A nanobody against a bacterial WYL domain-containing protein

Target sequence: MNQELLDAVKNRQVICFYYESLHREVEPHVYGVNAKGEEELWGYQTAGQSKSGRVPCWRLFEVSLVENLYLAGRTFPGPRPGFPGNRPPLDTILAEV

Starting nanobody (VHH): QVQLVESGGGLVQAGGSLRLSCAASGFTVSSGIMAWYRQAPGKEREWVAAINPGDGSTRYADSVKGRFTISRDNAKNTVYLQMNSLKPEDTAVYYCNVFLEVTRGEYDLYWGQGTQVTVSA

Computed backbone of the complex, before any changes:
């Protein structure tokens, strides 16, 4: 369990990290565990790059592949419109906004 | 180009049935986490049902368990929502979405445009 990520979700803190060598700026909305026992982050990527080129975008990230996570130094106001509560990719919720 | 197109919505009396379709292009429906959501007027969008990639295991919101069935037809690259025993409370715009893996462990979310379902008393 990643305590820094858990705290960022609870405190609505914007995070930055690298994923597949691309810089991501993300509003972390849900931190949880999937059916295979893998930790995942559901977030709204507001800036940076992505493999698909889509930004901003709702994204699911495997937490074990998140590198160099740090706080961006700002917060976000709460769940973005269109963010449904319970959602299917995660079986166990560790934190949510 | 990933695209999802919902169809099959309409007006139906309470107790009736409808089958919604979500036709996919730009990816294979068995490779993504496909789901249905709905949004009633003045309410937040809520999750309804999902079907996992690969094995096709399914999950349902409590409000629709036993009445709705999600399925997929890989040959038609289409996901369905069979809605039985419809209630006025099921009135909403129904959206199909997919979480599609774009690189190792990372999934992008794509939405369809929605189809209206209206259930009259």
């Amino acid at each position: 369990m990643n305590q820094e990520l858990l705290d960022a979700v609870k405190n609505r803190q914007v995070i930055c990290f690298y994923y597949e060598s691309l810089h991501r700026e993300v509003e972390p909305h849900v931190y949880g565990v999937n059916a295979k026992g893998e930790e995942e982050l559901w977030g709204y990527q507001t800036a940076g790059q992505s493999k698909s080129g889509r930004v901003p975008c709702w994204r699911l990230f495997e937490v074990s592949l998140v590198e160099n996570l740090y706080l961006a130094g700002r917060t976000f106001p709460g769940p973005r419109p269109g963010f449904p509560g319970n959602r299917p990719p995660l079986d166990t919720i560790l934190a949510e906004v | 180009q990933v695209q999802l197109v919902e169809s099959g919505g309409g007006l139906v009396q309470a107790g009736g049935s409808l089958r919604l379709s979500c036709a996919a292009s730009g990816f294979t429906v068995s490779s993504g986490i496909m789901a249905w959501y709905r949004q009633a007027p003045g309410k937040e969008r809520e999750w309804v049902a999902a079907i996992n990639p690969g094995d096709g295991s399914t999950r349902y919101a409590d409000s629709v368990k036993g009445r709705f069935t999600i399925s997929r037809d890989n040959a038609k690259n289409t996901v369905y929502l069979q809605m039985n025993s419809l209630k006025p409370e099921d009135t909403a715009v129904y959206y199909c979405n997919v979480f599609l893996e774009v690189t190792r462990g990372e999934y992008d979310l794509y939405w369809g445009q929605g189809t209206q379902v209206t259930v009259s008393a």

The site comprised target strands bearing Tyr19, Arg24, Trp42 and Cys57 to Glu62, neighbouring loops, and a proline-rich stretch from Pro84 to Pro89. The nanobody's CDR3 ran along the strands, while CDR1, CDR2 and framework residues met the prolines. Numbering is sequential along each chain, not by an antibody scheme.

All structures and binding effects described here were computed, not measured. Each variant was compared with the template, meaning the best design up to that point.

1. Leu109Tyr, in CDR3, was expected to reduce affinity. Leucine had packed on target Trp58 and made backbone hydrogen bonds to Trp58 and Arg54. Tyrosine kept the packing and the Arg54 bond but lost the backbone pairing with Trp58. The pose shifted, and binder Trp47 and Ala50 left target Pro88, suggesting that the ring was awkward to accommodate.

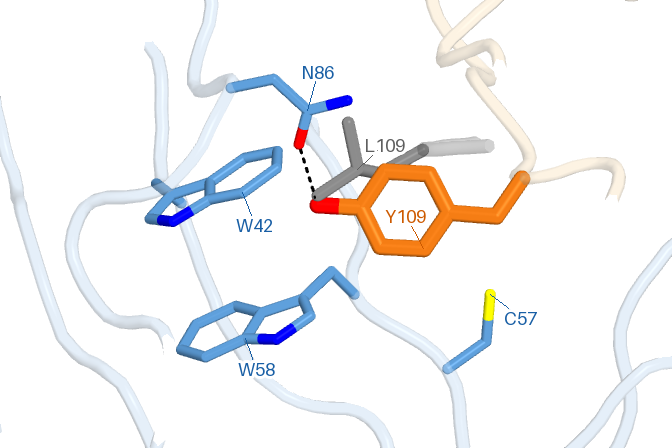
Leu109Tyr, with the old side chain in gray, the new one in orange and target Trp42, Cys57, Trp58 and Asn86 in blue. In every panel, a dashed line is a polar contact in that particular model; the text goes by what most predictions agree on, which may be fewer bonds.

2. Tyr110Leu left predicted affinity about the same, and the template was kept. Leucine packed on target Arg54 as tyrosine had, and binder Val102 gained a contact with target Ser52. An aromatic ring seemed dispensable for this packing.

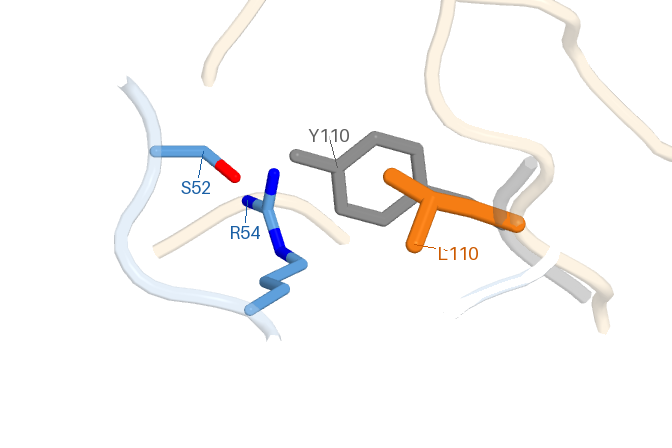
Tyr110Leu beside target Ser52 and Arg54.

3. With Glu106Arg, predicted affinity decreased sharply. This CDR3 glutamate had formed salt bridges with target Arg24 and Arg59 while packing on Tyr19, Arg59 and Phe61. The variant had no reliable pose, so its contacts are unknown, but a positive charge between two arginines would probably be repelled.

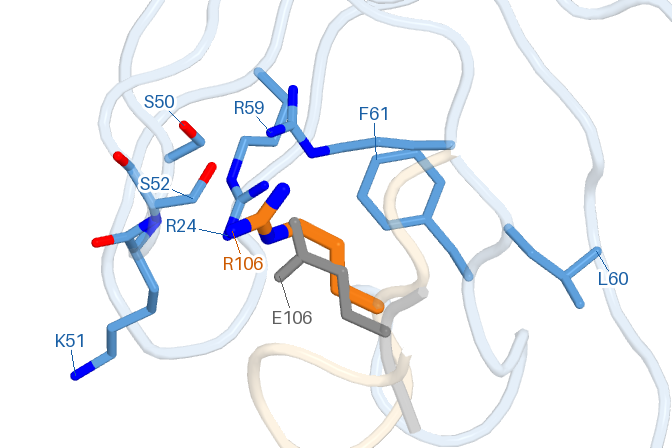
Glu106Arg laid onto the template's pose, near target Arg24, Arg59 and Phe61.

4. Asp108Met made little difference to predicted affinity and was not retained. Aspartate, in CDR3, had hydrogen-bonded to target Ser52, formed salt bridges with Arg54 and Arg59, and packed on Cys57 and Arg59. Methionine only grazed Arg54 and Cys57. Because the nanobody adopted a different pose, the tie says little about what those polar contacts were worth in the original one.

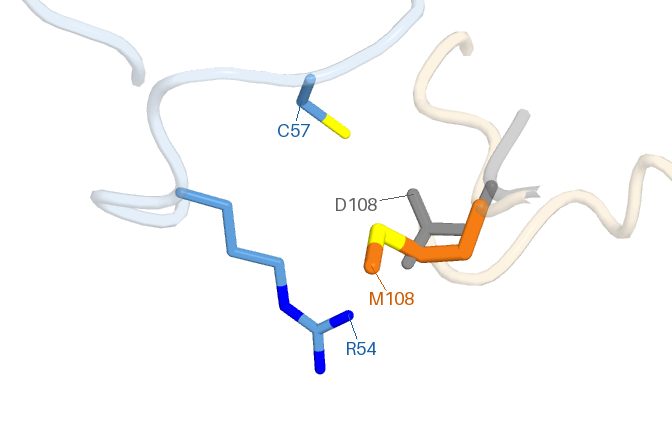
Asp108Met with target Arg54 and Cys57, the old binder laid onto the new pose.

5. Phe99Lys was expected to reduce affinity greatly. The CDR3 phenylalanine had packed against target Trp42, Leu60 and Pro89, whereas lysine reached only Leu60. A few contacts formed elsewhere, but binder Trp47 and Ala50 lost target Pro88, and binder Arg104 lost its salt bridge to Glu20. A flexible, charged chain was probably a poor match for this hydrophobic patch.

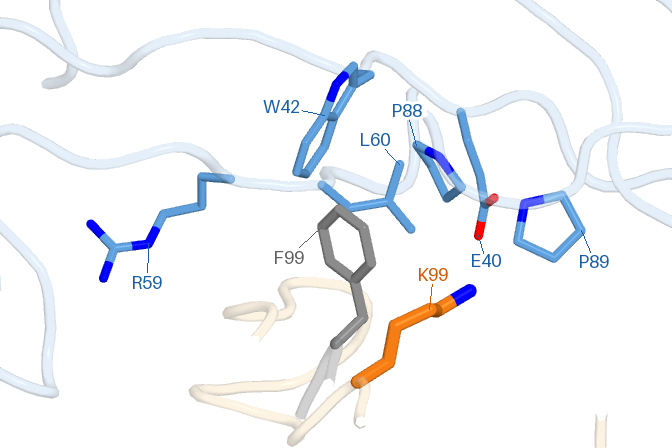
Phe99Lys among target Trp42, Leu60, Pro88 and Pro89.

6. Predicted affinity fell steeply with Glu106Phe, and no pose could be assigned with confidence. A phenyl ring might in principle pack against target Tyr19 and Phe61, but it cannot replace the salt bridges to Arg24 and Arg59, which likely mattered more.

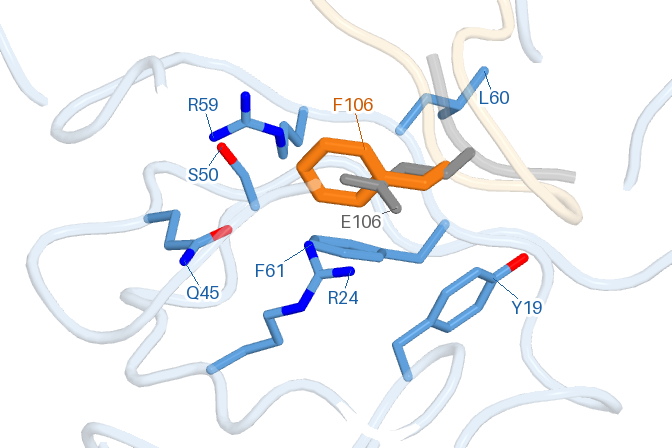
Glu106Phe laid onto the template's pose, near target Tyr19, Arg24, Arg59 and Phe61.

7. Tyr107Ser, also in CDR3, brought a large decrease in predicted affinity. Tyrosine had both paired its backbone with target Leu60 and packed on that residue. The variant's placement was uncertain. Serine has the same backbone groups, so the missing ring may have been needed to cover Leu60 or steady the loop.

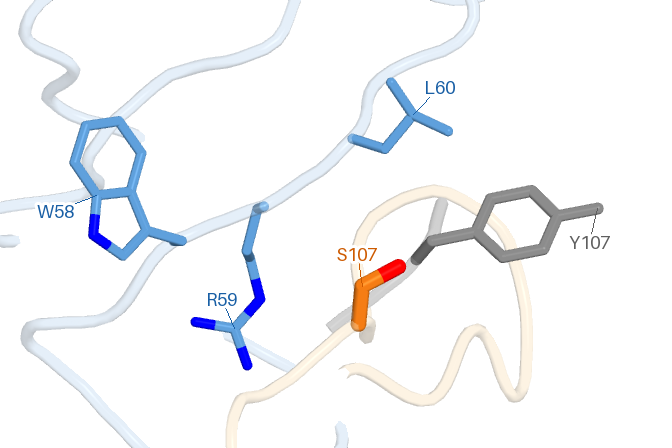
Tyr107Ser beside target Trp58, Arg59 and Leu60.

8. Phe99Ile was expected to weaken binding severely, and it yielded no dependable pose. Hydrophobicity alone was apparently not enough: the shorter, β-branched isoleucine may be unable to span target Trp42, Leu60 and Pro89 as the flat ring had.

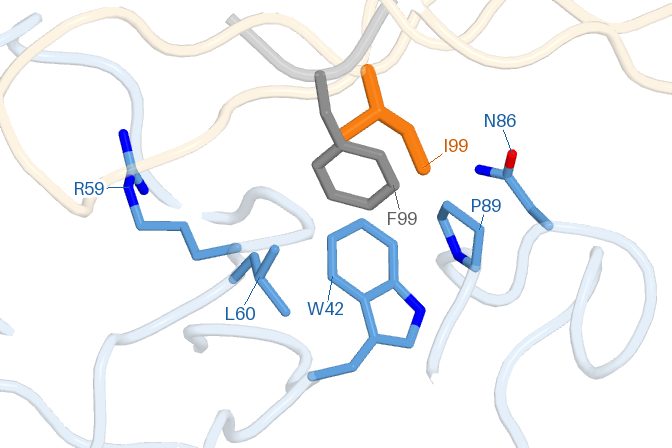
Phe99Ile with target Trp42, Leu60 and Pro89.

9. Glu106Trp lowered predicted affinity. The salt bridges disappeared and the pose shifted, with the indole lying on target Ser52, Arg54, Cys57 and Arg59, away from Tyr19 and Phe61. Binder Ile33 gained contacts with target Asn86 and Arg87, while Trp47 and Ala50 lost theirs with Pro88. The new packing seemingly did not repay the lost charge pairing.

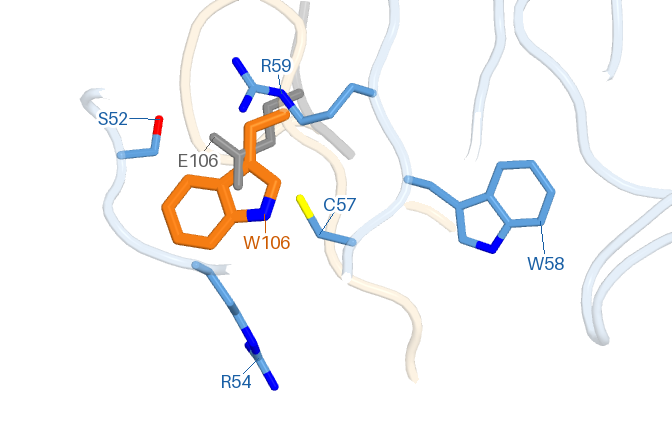
Glu106Trp with target Ser52, Arg54, Cys57 and Arg59, the old binder laid onto the new pose.

10. Glu106Asn was also expected to reduce affinity. Asparagine hydrogen-bonded to and packed on target Arg59, but it no longer engaged Arg24, Tyr19 or Phe61, and the pose again moved. A short, neutral amide appeared unable to stand in for a carboxylate that reached both arginines.

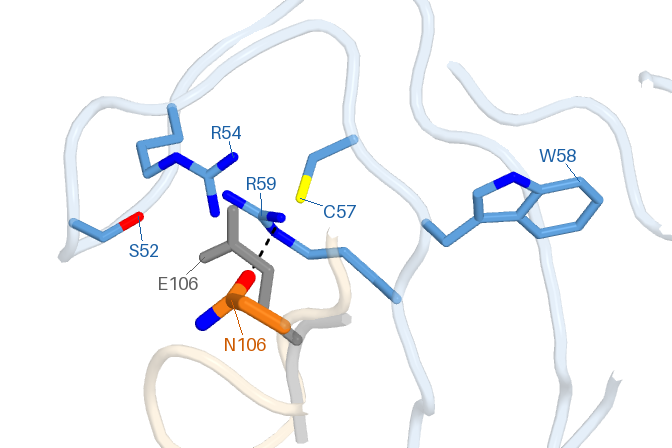
Glu106Asn with target Ser52, Arg54, Cys57 and Arg59, the old binder laid onto the new pose.

11. Asp108Glu was expected to enhance affinity, and this variant became the template. Glutamate preserved the hydrogen bond to target Ser52 and the salt bridges to Arg54 and Arg59, and it traded packing on Cys57 for packing on Arg54. The extra methylene may have let the acid sit more comfortably between the arginines. The gain came even though binder Trp47 and Ala50 left target Pro88 and Glu106 stopped packing on target Arg59.

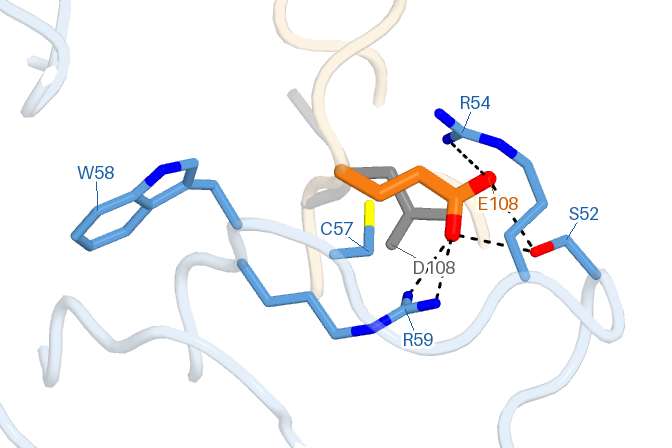
Asp108Glu with target Ser52, Arg54, Cys57 and Arg59.

12. Predicted affinity increased with Glu101Met, which joined Glu108 in the template. Neither residue at this CDR3 position made a steady contact with the target, so the contacts do not explain the gain. An indirect effect on loop shape or charge is possible.

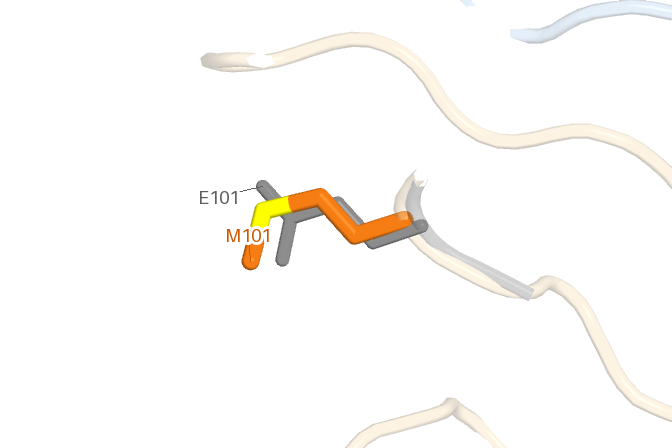
Glu101Met, with no target residue close enough to be drawn.

13. Gly105Arg decreased predicted affinity. The CDR3 glycine had made backbone hydrogen bonds to target Tyr19 and Glu62. Arginine formed salt bridges with target Glu40 and Glu62 and bonded to the Leu60 backbone, but it did so in a different pose that lacked both original bonds. Glycine's small size and flexibility probably allowed the closer fit.

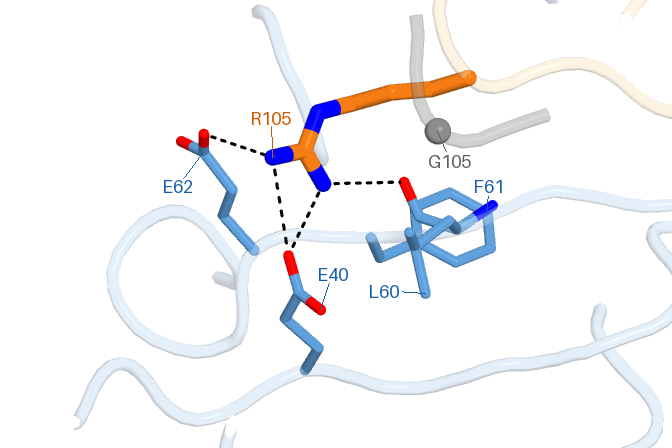
Gly105Arg with target Glu40, Leu60 and Glu62, the old binder laid onto the new pose.

14. Asp55Gly, in CDR2, was expected to reduce affinity. The position had no lasting target contact before or after, so the interface offers no explanation. Glycine may have loosened the loop.

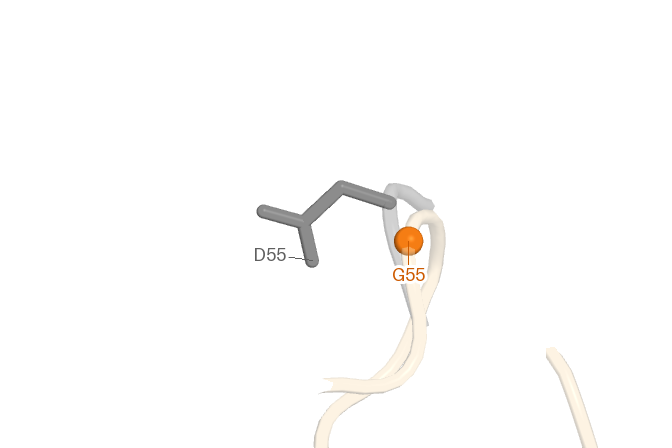
Asp55Gly, with no target residue near enough to be shown.

15. Predicted affinity dropped with Phe99Gln. In the current template, phenylalanine packed on target Trp42 and Pro88; glutamine merely brushed these, Leu60 and Pro89. Binder Tyr37 also lost its packing on target Gly85 and Asn86, and Trp47 left Pro89. As with lysine and isoleucine, the likely deficit was a broad aromatic face.

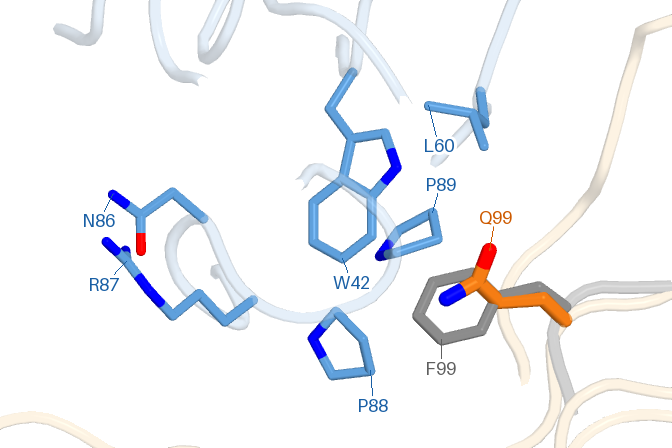
Phe99Gln among target Trp42, Leu60, Pro88 and Pro89.

16. Leu109Ile led to a decrease in predicted affinity. Leucine by now packed on target Trp42, Trp58 and Asn86, and its backbone bonded to Arg54. Isoleucine gave up all of these and touched only Pro84, while binder Tyr37 and Trp47 lost contacts along the proline-rich stretch. Branching next to the backbone may have fitted poorly here.

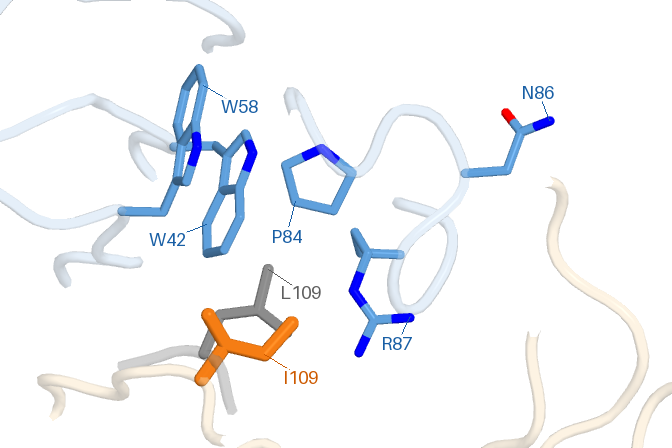
Leu109Ile with target Trp42, Trp58, Pro84 and Asn86.

17. Tyr110Gln was expected to lower affinity. In this template, tyrosine both packed on and hydrogen-bonded to target Arg54, and glutamine kept only the packing. Binder Tyr37 and Trp111 gained contacts with target Pro84, but binder Trp47 and Arg59 lost contacts with Pro89. Since leucine had been tolerated in the starting design, nonpolar bulk may matter here as much as the hydrogen bond.

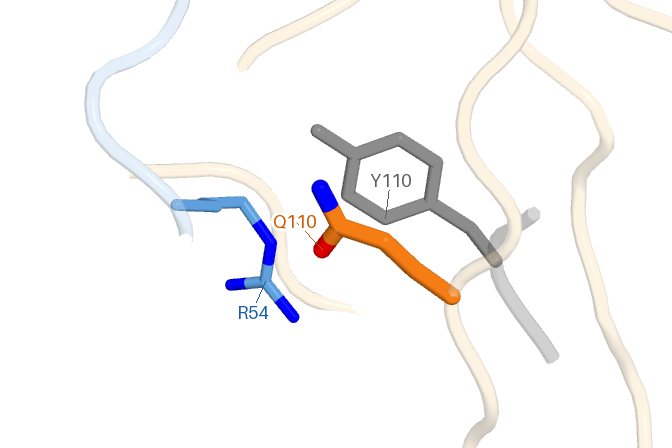
Tyr110Gln beside target Arg54.

18. With Leu109Gln, predicted affinity increased, and the substitution was carried forward. Glutamine kept the packing on target Trp42, gave up the Trp58 and Arg54 contacts, and hydrogen-bonded to the backbone of Asn86. Binder Phe99 also regained packing on target Pro89. A slender chain with a polar tip could apparently secure the proline-rich stretch in a way that tyrosine and isoleucine had not.

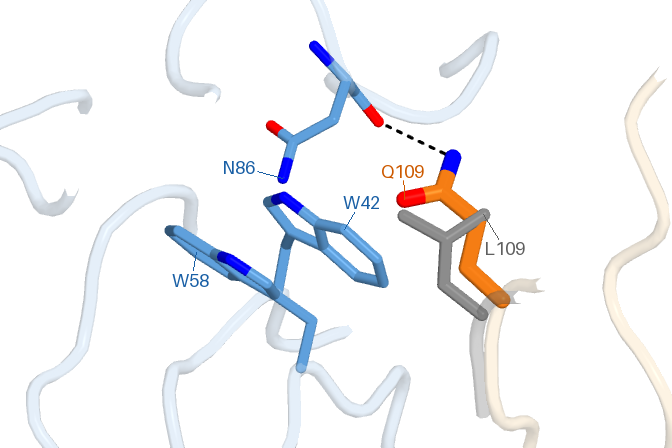
Leu109Gln with target Trp42, Trp58 and Asn86.

19. Arg104Trp was expected to reduce affinity substantially. The CDR3 arginine had formed a salt bridge with target Glu20, packed on Leu65 and bonded through its backbone to Tyr19. Tryptophan made only glancing contact with these and Glu62, and binder Glu44, Arg45 and Trp47 lost their packing on the proline-rich stretch. The rigid, neutral ring probably could not reproduce arginine's combination of reach and charge.

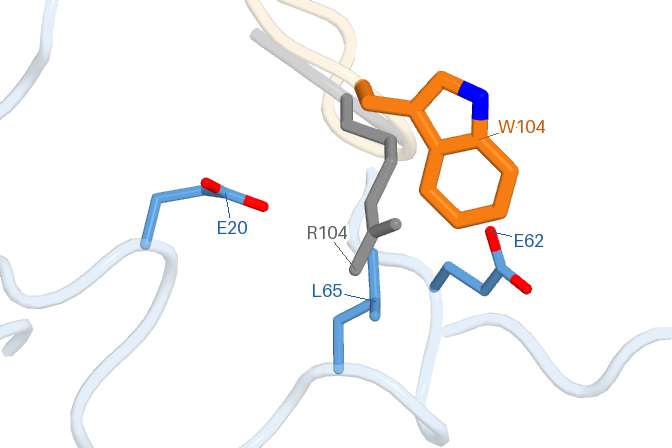
Arg104Trp with target Glu20, Glu62 and Leu65.

The best design overall was variant 18, carrying Glu101Met + Asp108Glu + Leu109Gln. Its predicted affinity was far higher than that of the starting nanobody, and its interface was modelled with confidence.

Final sequence: QVQLVESGGGLVQAGGSLRLSCAASGFTVSSGIMAWYRQAPGKEREWVAAINPGDGSTRYADSVKGRFTISRDNAKNTVYLQMNSLKPEDTAVYYCNVFLMVTRGEYEQYWGQGTQVTVSA

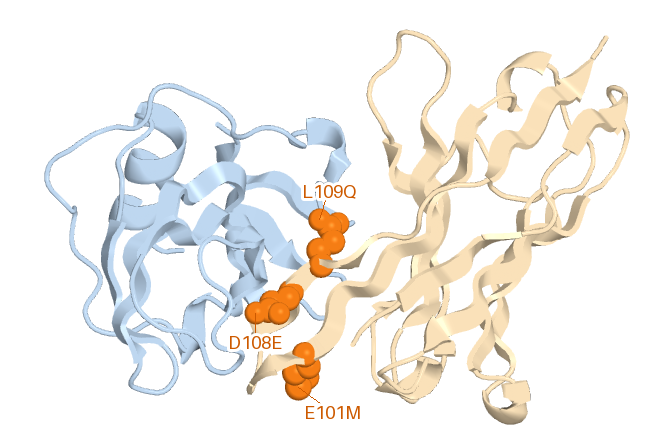
The final complex, with the target in pale blue, the binder in pale orange and the side chains that differ from the start as orange spheres.

Against this target, the predictions favor a CDR3 that combines backbone pairing with matched charges. Binder Gly105 and Tyr107 pair with target Glu62 and Leu60, and are best kept as a glycine and a large ring. Glutamates at binder positions 106 and 108 meet target Arg24, Arg54 and Arg59, while binder Arg104 meets Glu20. Position 99 is best served by phenylalanine against target Trp42 and the prolines, 109 by glutamine reaching the Asn86 backbone, and 110 by tyrosine, or possibly leucine, against Arg54. Binder Tyr37, Trp47 and Arg59 complete the contact with the proline-rich stretch, and Met101 and Asp55 are favored without steadily touching the target. The predictions argue against removing or reversing the charge at 106, removing the ring at 99 or 107, adding a large side chain at 105, and placing tryptophan at 104, tyrosine or isoleucine at 109, or glutamine at 110.